User: The target is an ester cyclase from Cyanophyceae: MMYTQQTDYKTVIRDRFYHQAVDGNHLELIDEIFSPDCKFYASGEQEAVGRDAFKDYLSLFREALNFRHSVDDQIAEGDKVTTRWTVRGKHTKSLLGYEGRGNEVLYSGISIFEFNGSGQVVEVWSAFDQLGLHKQLGAAEPTPF
The starting design is a 63-residue minibinder: HLPLDEMTEEELRREYERRVRELLLAIEFFVGRDFPFSPGLYAAIEAEVREHLYRRVRERRRR
Where do they meet?

Expert: The binder uses two helices and their connecting loop. Its first helix sets Ala26, Phe30 and Val31 against a hydrophobic patch that includes target Val49, Tyr57, Phe61 and Phe128. The loop reaches target Glu45, Gln130 and His134, while the second helix meets target Asp56, Ser59, Glu63 and the loop from Ser94 to Gly97. All structures and outcomes are computed rather than measured, with each swap judged from a predicted interface. Every mutant is made from the template, meaning the best binder design so far.

User: What does p.Glu48Asn do?

Expert: Binder Glu48 hydrogen-bonds to target Ser94 and the backbone of Leu95, Leu96 and Gly97. With asparagine, predicted affinity is far lower. Only the bond to target Leu96 survives, which suggests that the shorter, neutral side chain cannot hold this loop as the carboxylate does. The starting design remains the template.

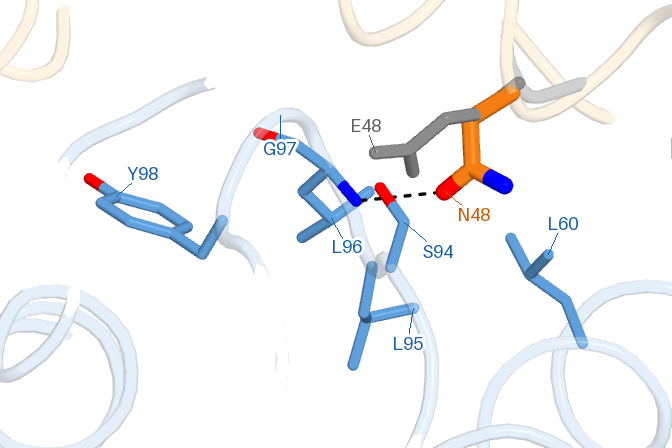
The p.Glu48Asn swap beside target Ser94 to Tyr98, with the old side chain gray, the new one orange and target residues blue. These views use one predicted model apiece and draw its polar contacts as dashes; the discussion ignores those that don't recur across predictions.

User: What about p.Glu22Leu/p.Phe29His/p.Ile45Trp?

Expert: Glu22 grazes target Ala53, Phe29 lies across target Glu45 and Glu47 to Val49, and Ile45 rests on target Leu96. This mutant is a much poorer predicted binder. It has no reliable placement on the target, and the effects of the three swaps cannot be separated.

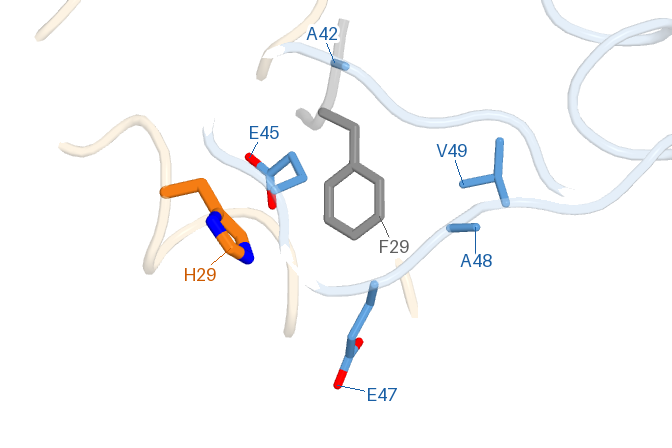
The p.Phe29His swap, overlaid on the template's pose, near target Glu45, Glu47 and Val49.

User: And p.Ala26His?

Expert: Ala26, in the first helix, touches target Val49 and Tyr57. Predicted binding is sharply reduced. Histidine keeps both neighbors and adds target Phe54, so lost contact is not the explanation. A polar ring may be costly to bury in this hydrophobic spot.

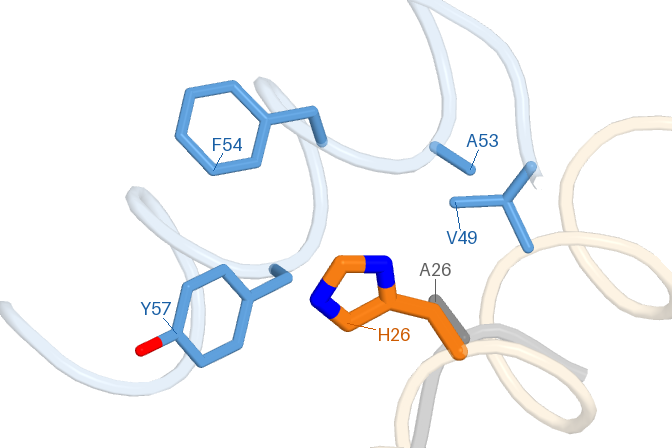
The p.Ala26His swap among target Val49, Ala53, Phe54 and Tyr57.

User: How does p.Arg33Val fare?

Expert: Arg33, in the binder's loop, forms a salt bridge with target Glu45. Predicted affinity is much lower with valine. The modelled complex becomes uncertain, plausibly because a short hydrocarbon side chain cannot supply the charge pairing.

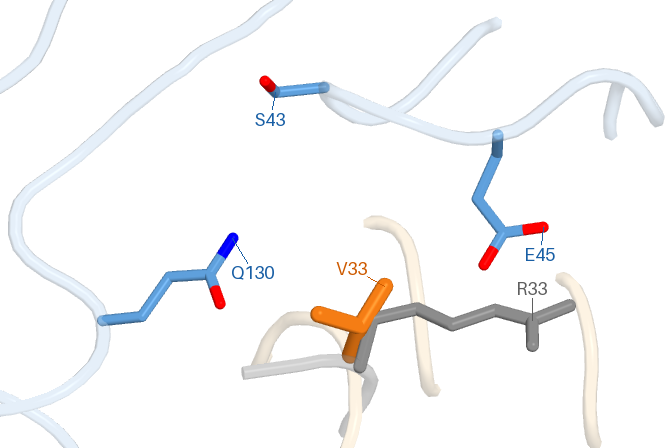
The p.Arg33Val swap near target Ser43, Glu45 and Gln130.

User: What happens with p.Glu22Leu alone?

Expert: Glu22, in the first helix, only brushes target Ala53. The mutant is a far poorer predicted binder, with no dependable docking position. So faint an original contact does not explain the loss.

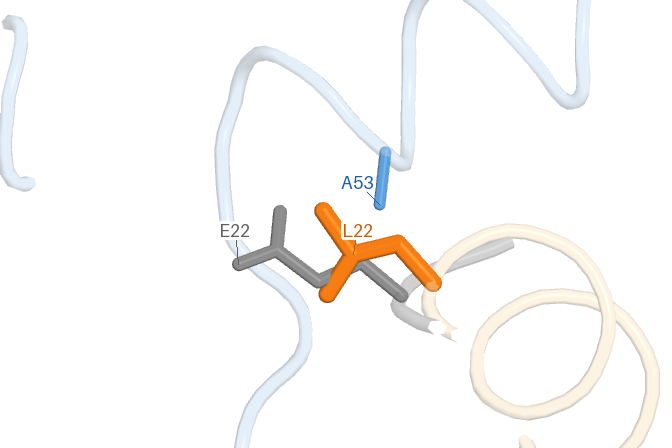
The p.Glu22Leu swap beside target Ala53.

User: What about p.Val31Arg?

Expert: Val31 nestles against target Phe61, Leu96 and Phe128, and its backbone hydrogen-bonds to target His134. Predicted binding is greatly reduced, and the binder's position is unresolved. A charged group is probably hard to accommodate among these nonpolar side chains.

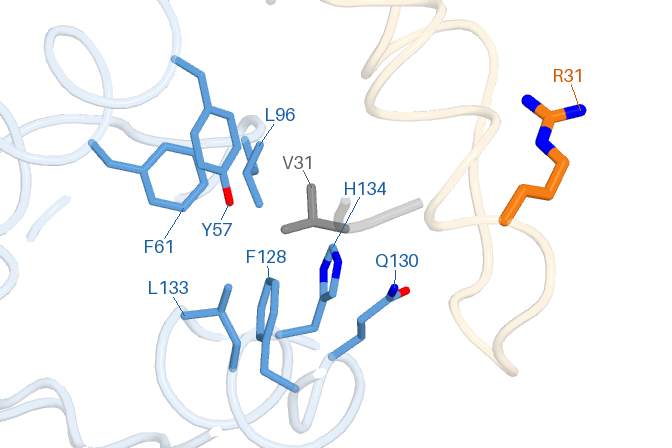
The p.Val31Arg swap, overlaid on the template's pose, among target Phe61, Leu96 and Phe128.

User: And p.Leu53Gln?

Expert: Leu53, in the second helix, leans on target Asp56. Predicted affinity is lower. Glutamine adds a hydrogen bond to that aspartate, but binder Arg18 loses its salt bridge to target Asp52, and binder Arg56 its bond to target Ser59. Those losses may outweigh the gain.

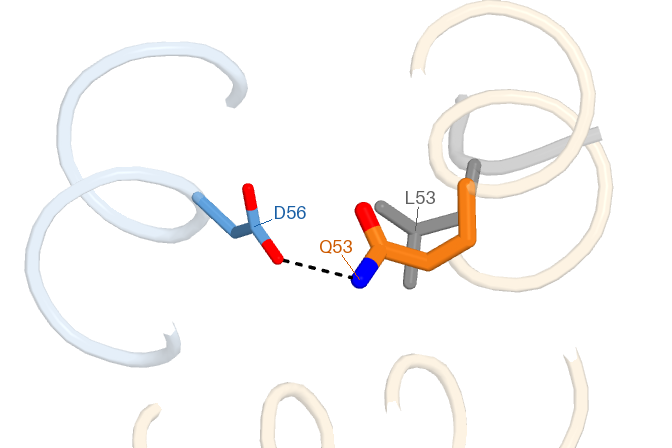
The p.Leu53Gln swap beside target Asp56.

User: What does p.His52Ser do?

Expert: His52, also in the second helix, hydrogen-bonds to target Ser59, Glu63 and the backbone of Leu60. Serine makes this a much poorer predicted binder, without a trustworthy pose. It is probably too short to span the partners that the histidine ring links.

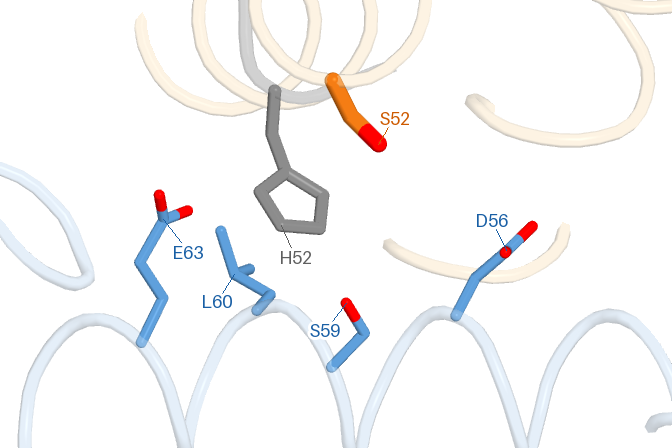
The p.His52Ser swap, overlaid on the template's pose, near target Ser59, Leu60 and Glu63.

User: How about p.Arg33Tyr/p.Phe37Asn/p.Ile45Arg?

Expert: Arg33 pairs with target Glu45, Phe37 touches target His134, and Ile45 meets target Leu96. Predicted affinity is far lower. Tyr33 only skims target His134 and Asn37 has no lasting partner, though Arg45 still reaches target Leu96. Weaker anchoring of the binder's loop may contribute, but no swap is isolated here.

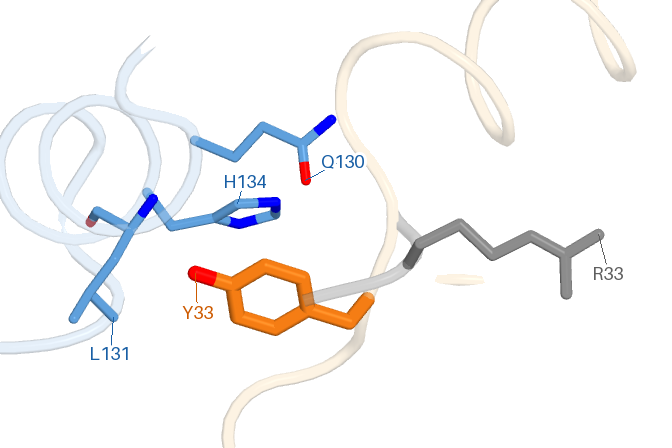
The p.Arg33Tyr swap, with the template overlaid on the new pose, near target Gln130, Leu131 and His134.

User: And p.Arg33Gly?

Expert: Arg33 lies against target Glu45 as well as pairing with its charge. Predicted binding is strongly reduced, and no clear arrangement emerges. Glycine removes the side chain behind both interactions and may also loosen the loop.

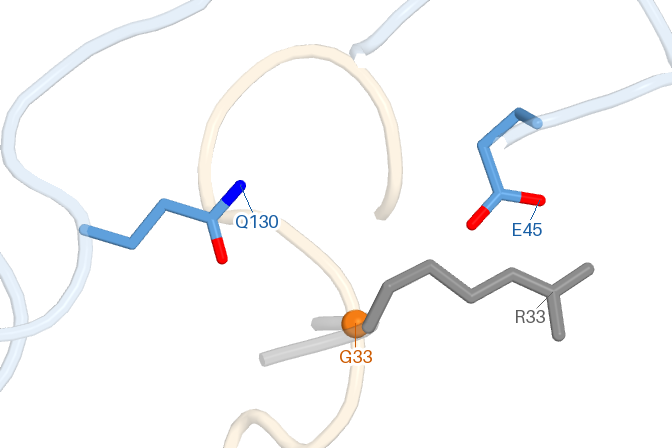
The p.Arg33Gly swap near target Glu45 and Gln130.

User: What about p.Phe30Met/p.Arg33Ala/p.His52Ser?

Expert: Phe30 sits among target Phe40, Ala42, Val49, Tyr57 and Phe128, Arg33 pairs with target Glu45, and His52 bonds to target Ser59 and Glu63. The result is a far poorer predicted binder whose placement is uncertain. Since p.His52Ser alone causes a large drop, this says little about methionine at position 30.

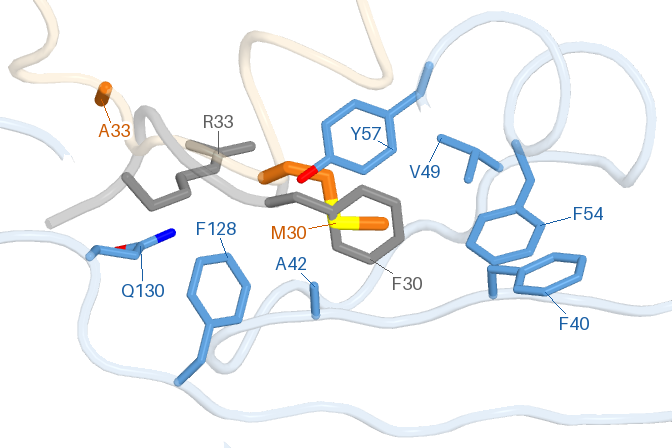
The p.Phe30Met/p.Arg33Ala swaps with target Phe40, Tyr57, Phe128 and Gln130.

User: What does p.Ile45Val do?

Expert: Ile45 extends from the second helix to target Leu96. Predicted affinity is much lower. Valine, one carbon smaller, makes no stable contact, and binder Phe35 and Phe37 lose target Leu131 and His134, respectively. Isoleucine's extra reach may help seat the binder's loop as well.

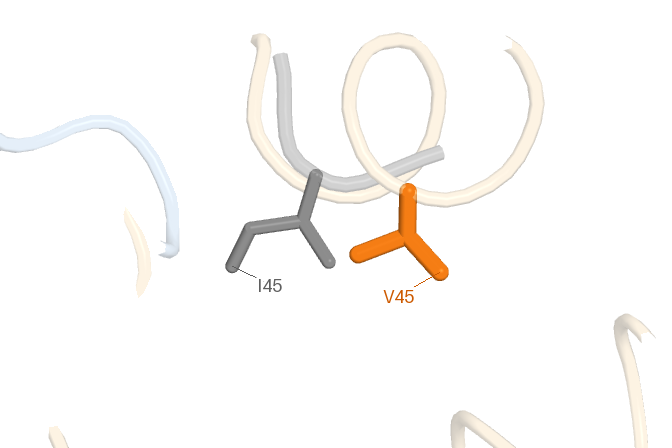
The p.Ile45Val swap, with the template overlaid on the new pose.

User: And p.Phe30Ser/p.Val31Ile/p.Glu48His?

Expert: Phe30 and Val31 occupy the hydrophobic patch around target Phe128, while Glu48 bonds to target Ser94 through Gly97. Predicted binding is heavily reduced. Ser30 retains target Tyr57 and Phe128 but loses the other nonpolar neighbors, and Ile31 loses target Phe61 and Phe128. His48 touches target Leu60 and Leu95 without the former hydrogen bonds. Any of these changes could contribute.

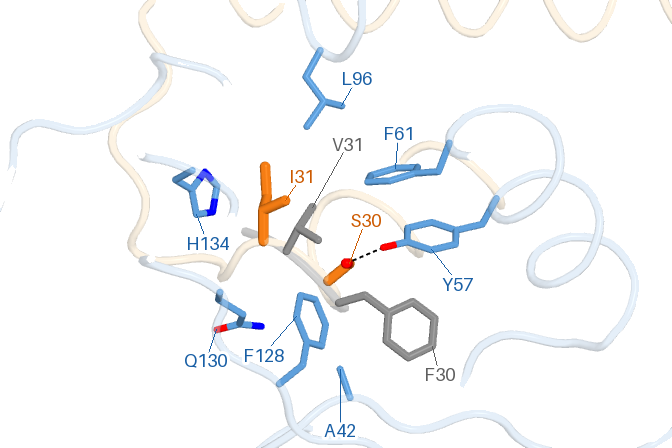
The p.Phe30Ser/p.Val31Ile swaps near target Tyr57, Leu96, Phe128 and His134.

User: How does p.Arg19Asn/p.Ala26Asp/p.Phe29Gln fare?

Expert: Arg19 forms a salt bridge with target Asp56, Ala26 touches target Val49 and Tyr57, and Phe29 covers the target loop around Glu47. Predicted affinity is far lower, with no well-defined complex. Removing a charge pair, burying an acid and giving up an aromatic surface are all possible causes.

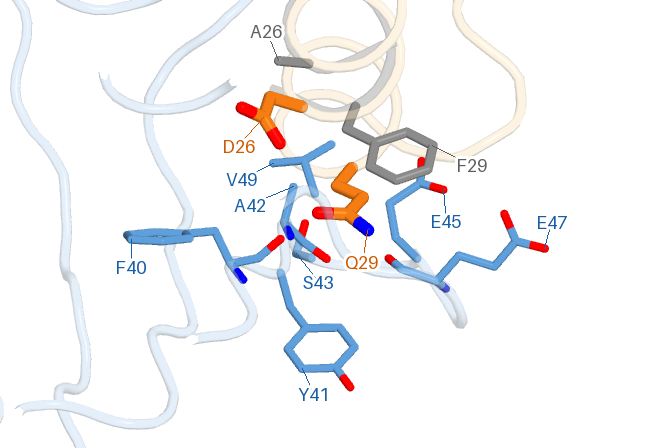
The p.Ala26Asp/p.Phe29Gln swaps, overlaid on the template's pose, near target Glu45, Glu47 and Val49.

User: What about p.Phe29Leu/p.Val31His/p.Arg56Glu?

Expert: Phe29 contacts target Glu45 and Glu47 to Val49, Val31 meets target Phe61, Leu96 and Phe128, and Arg56 bonds to target Ser59. This is a poorer predicted binder. His31 keeps valine's neighbors and hydrogen-bonds to target Tyr57 and His134, but Leu29 loses target Val49 and Glu56 has no consistent partner. A ring seems to fit at position 31, though its own effect is unknown.

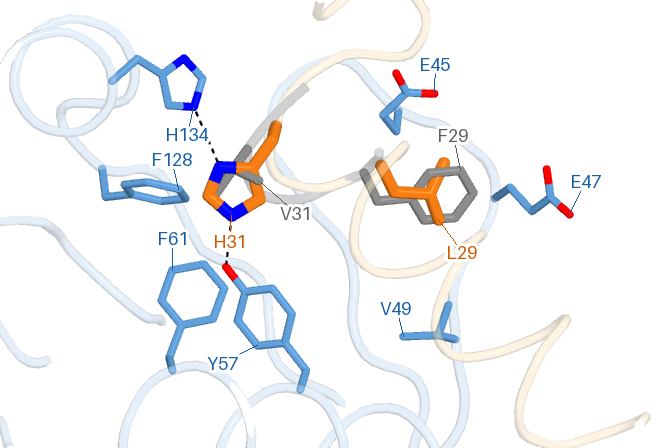
The p.Phe29Leu/p.Val31His swaps with target Glu45, Glu47, Tyr57 and His134.

User: And p.Arg33Glu?

Expert: Arg33 offers a positive charge to target Glu45. With glutamate, predicted binding is greatly reduced. Two negative groups now sit close together and probably repel. Taken with the valine and glycine mutants, this suggests that the salt bridge matters.

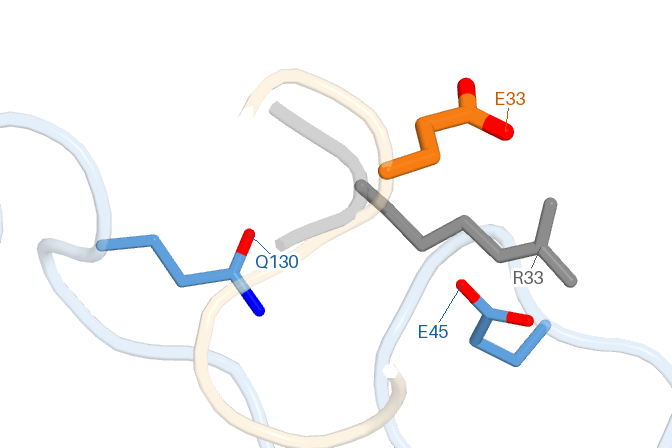
The p.Arg33Glu swap near target Glu45 and Gln130.

User: What does p.Glu22Arg/p.Ala26Met/p.Arg55Ser do?

Expert: Glu22 lightly contacts target Ala53, Ala26 meets target Val49 and Tyr57, and Arg55 pairs with target Glu63. Predicted affinity is much lower. Met26 adds target Ala53 and Phe54, while Arg22 stays marginal. Ser55 loses the salt bridge, and binder Arg18 parts from target Asp52. The lost charge pairs may be responsible, so methionine cannot be judged separately.

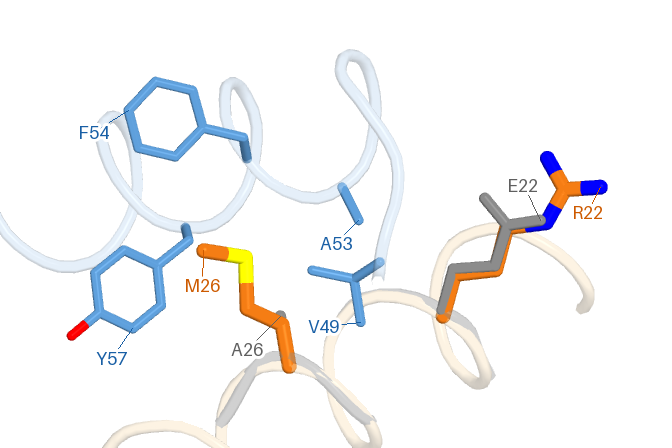
The p.Glu22Arg/p.Ala26Met swaps near target Val49, Ala53, Phe54 and Tyr57.

User: How about p.Val31Phe/p.Leu41Gln/p.Val57Ile?

Expert: Val31 touches target Phe61, Leu96 and Phe128. In the second helix, Leu41 rests on target Gly97 and Val57 has no regular target contact. Predicted binding is improved, and this mutant becomes the template with all three swaps. Phe31 keeps valine's partners and adds target Tyr57 and Leu133. Gln41 hydrogen-bonds to target Tyr98 and the backbone of Leu96, while Ile57 still has no steady partner. Fuller hydrophobic packing and the new bonds are both plausible reasons, but neither can be credited alone.

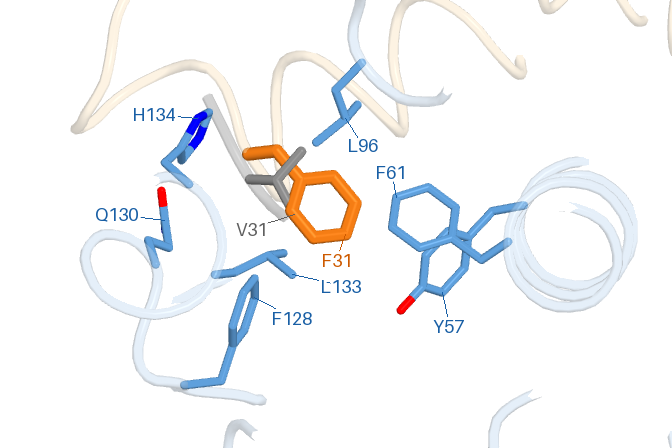
The p.Val31Phe swap among target Tyr57, Phe61, Leu96, Phe128 and Leu133.

User: And p.Ala26Phe?

Expert: In the new template, Ala26 touches just target Val49. Predicted affinity is higher, and the swap is carried forward. Phe26 contacts target Val49, Ala53, Phe54 and Tyr57, while binder Phe30 trades target Val49 and Tyr57 for Phe40 and Tyr41. A large nonpolar ring appears to suit this patch better than histidine's polar one, although the two swaps are made on different templates.

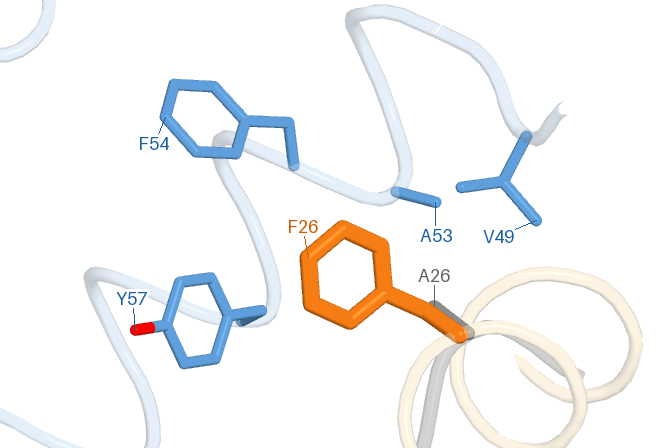
The p.Ala26Phe swap among target Val49, Ala53, Phe54 and Tyr57.

User: Which design is best overall?

Expert: The one carrying p.Ala26Phe/p.Val31Phe/p.Leu41Gln/p.Val57Ile is a far better predicted binder than the starting design, and its interface is modelled with confidence.
Its sequence is: HLPLDEMTEEELRREYERRVRELLLFIEFFFGRDFPFSPGQYAAIEAEVREHLYRRIRERRRR

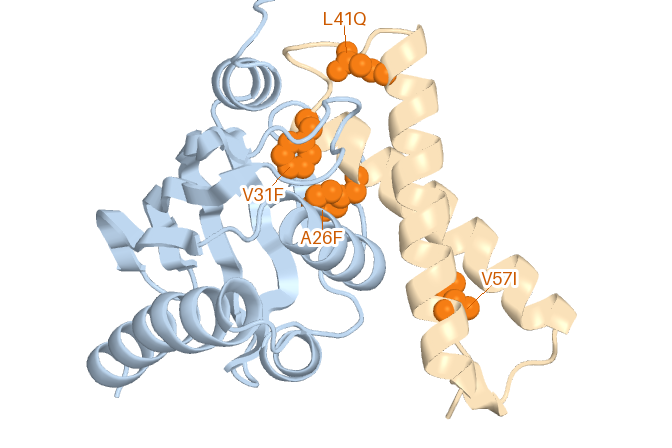
The whole final complex, with the target pale blue, the binder pale orange and the side chains changed from the start as orange spheres.

User: What does this target want from a binder?

Expert: The predictions favor an aromatic core, with phenylalanines at binder positions 26, 30 and 31 covering the patch around target Phe54, Tyr57, Phe61 and Phe128, and Phe29 alongside. Only the gain at position 26 is traced to a single swap. Along the target loop from Ser94 to Tyr98, they favor the carboxylate of binder Glu48, the hydrophobic reach of Ile45 and possibly the amide of Gln41. Binder Arg33 should pair with target Glu45 and binder His52 should reach target Ser59, while arginines at 18, 19, 55 and 56 complement the acidic target helix.

The predictions argue against histidine at binder position 26, arginine at 31, an uncharged or acidic residue at 33, shorter side chains at 45, 48 and 52, and glutamine at 53. They also favor glutamate over leucine at 22, for reasons the contacts do not reveal.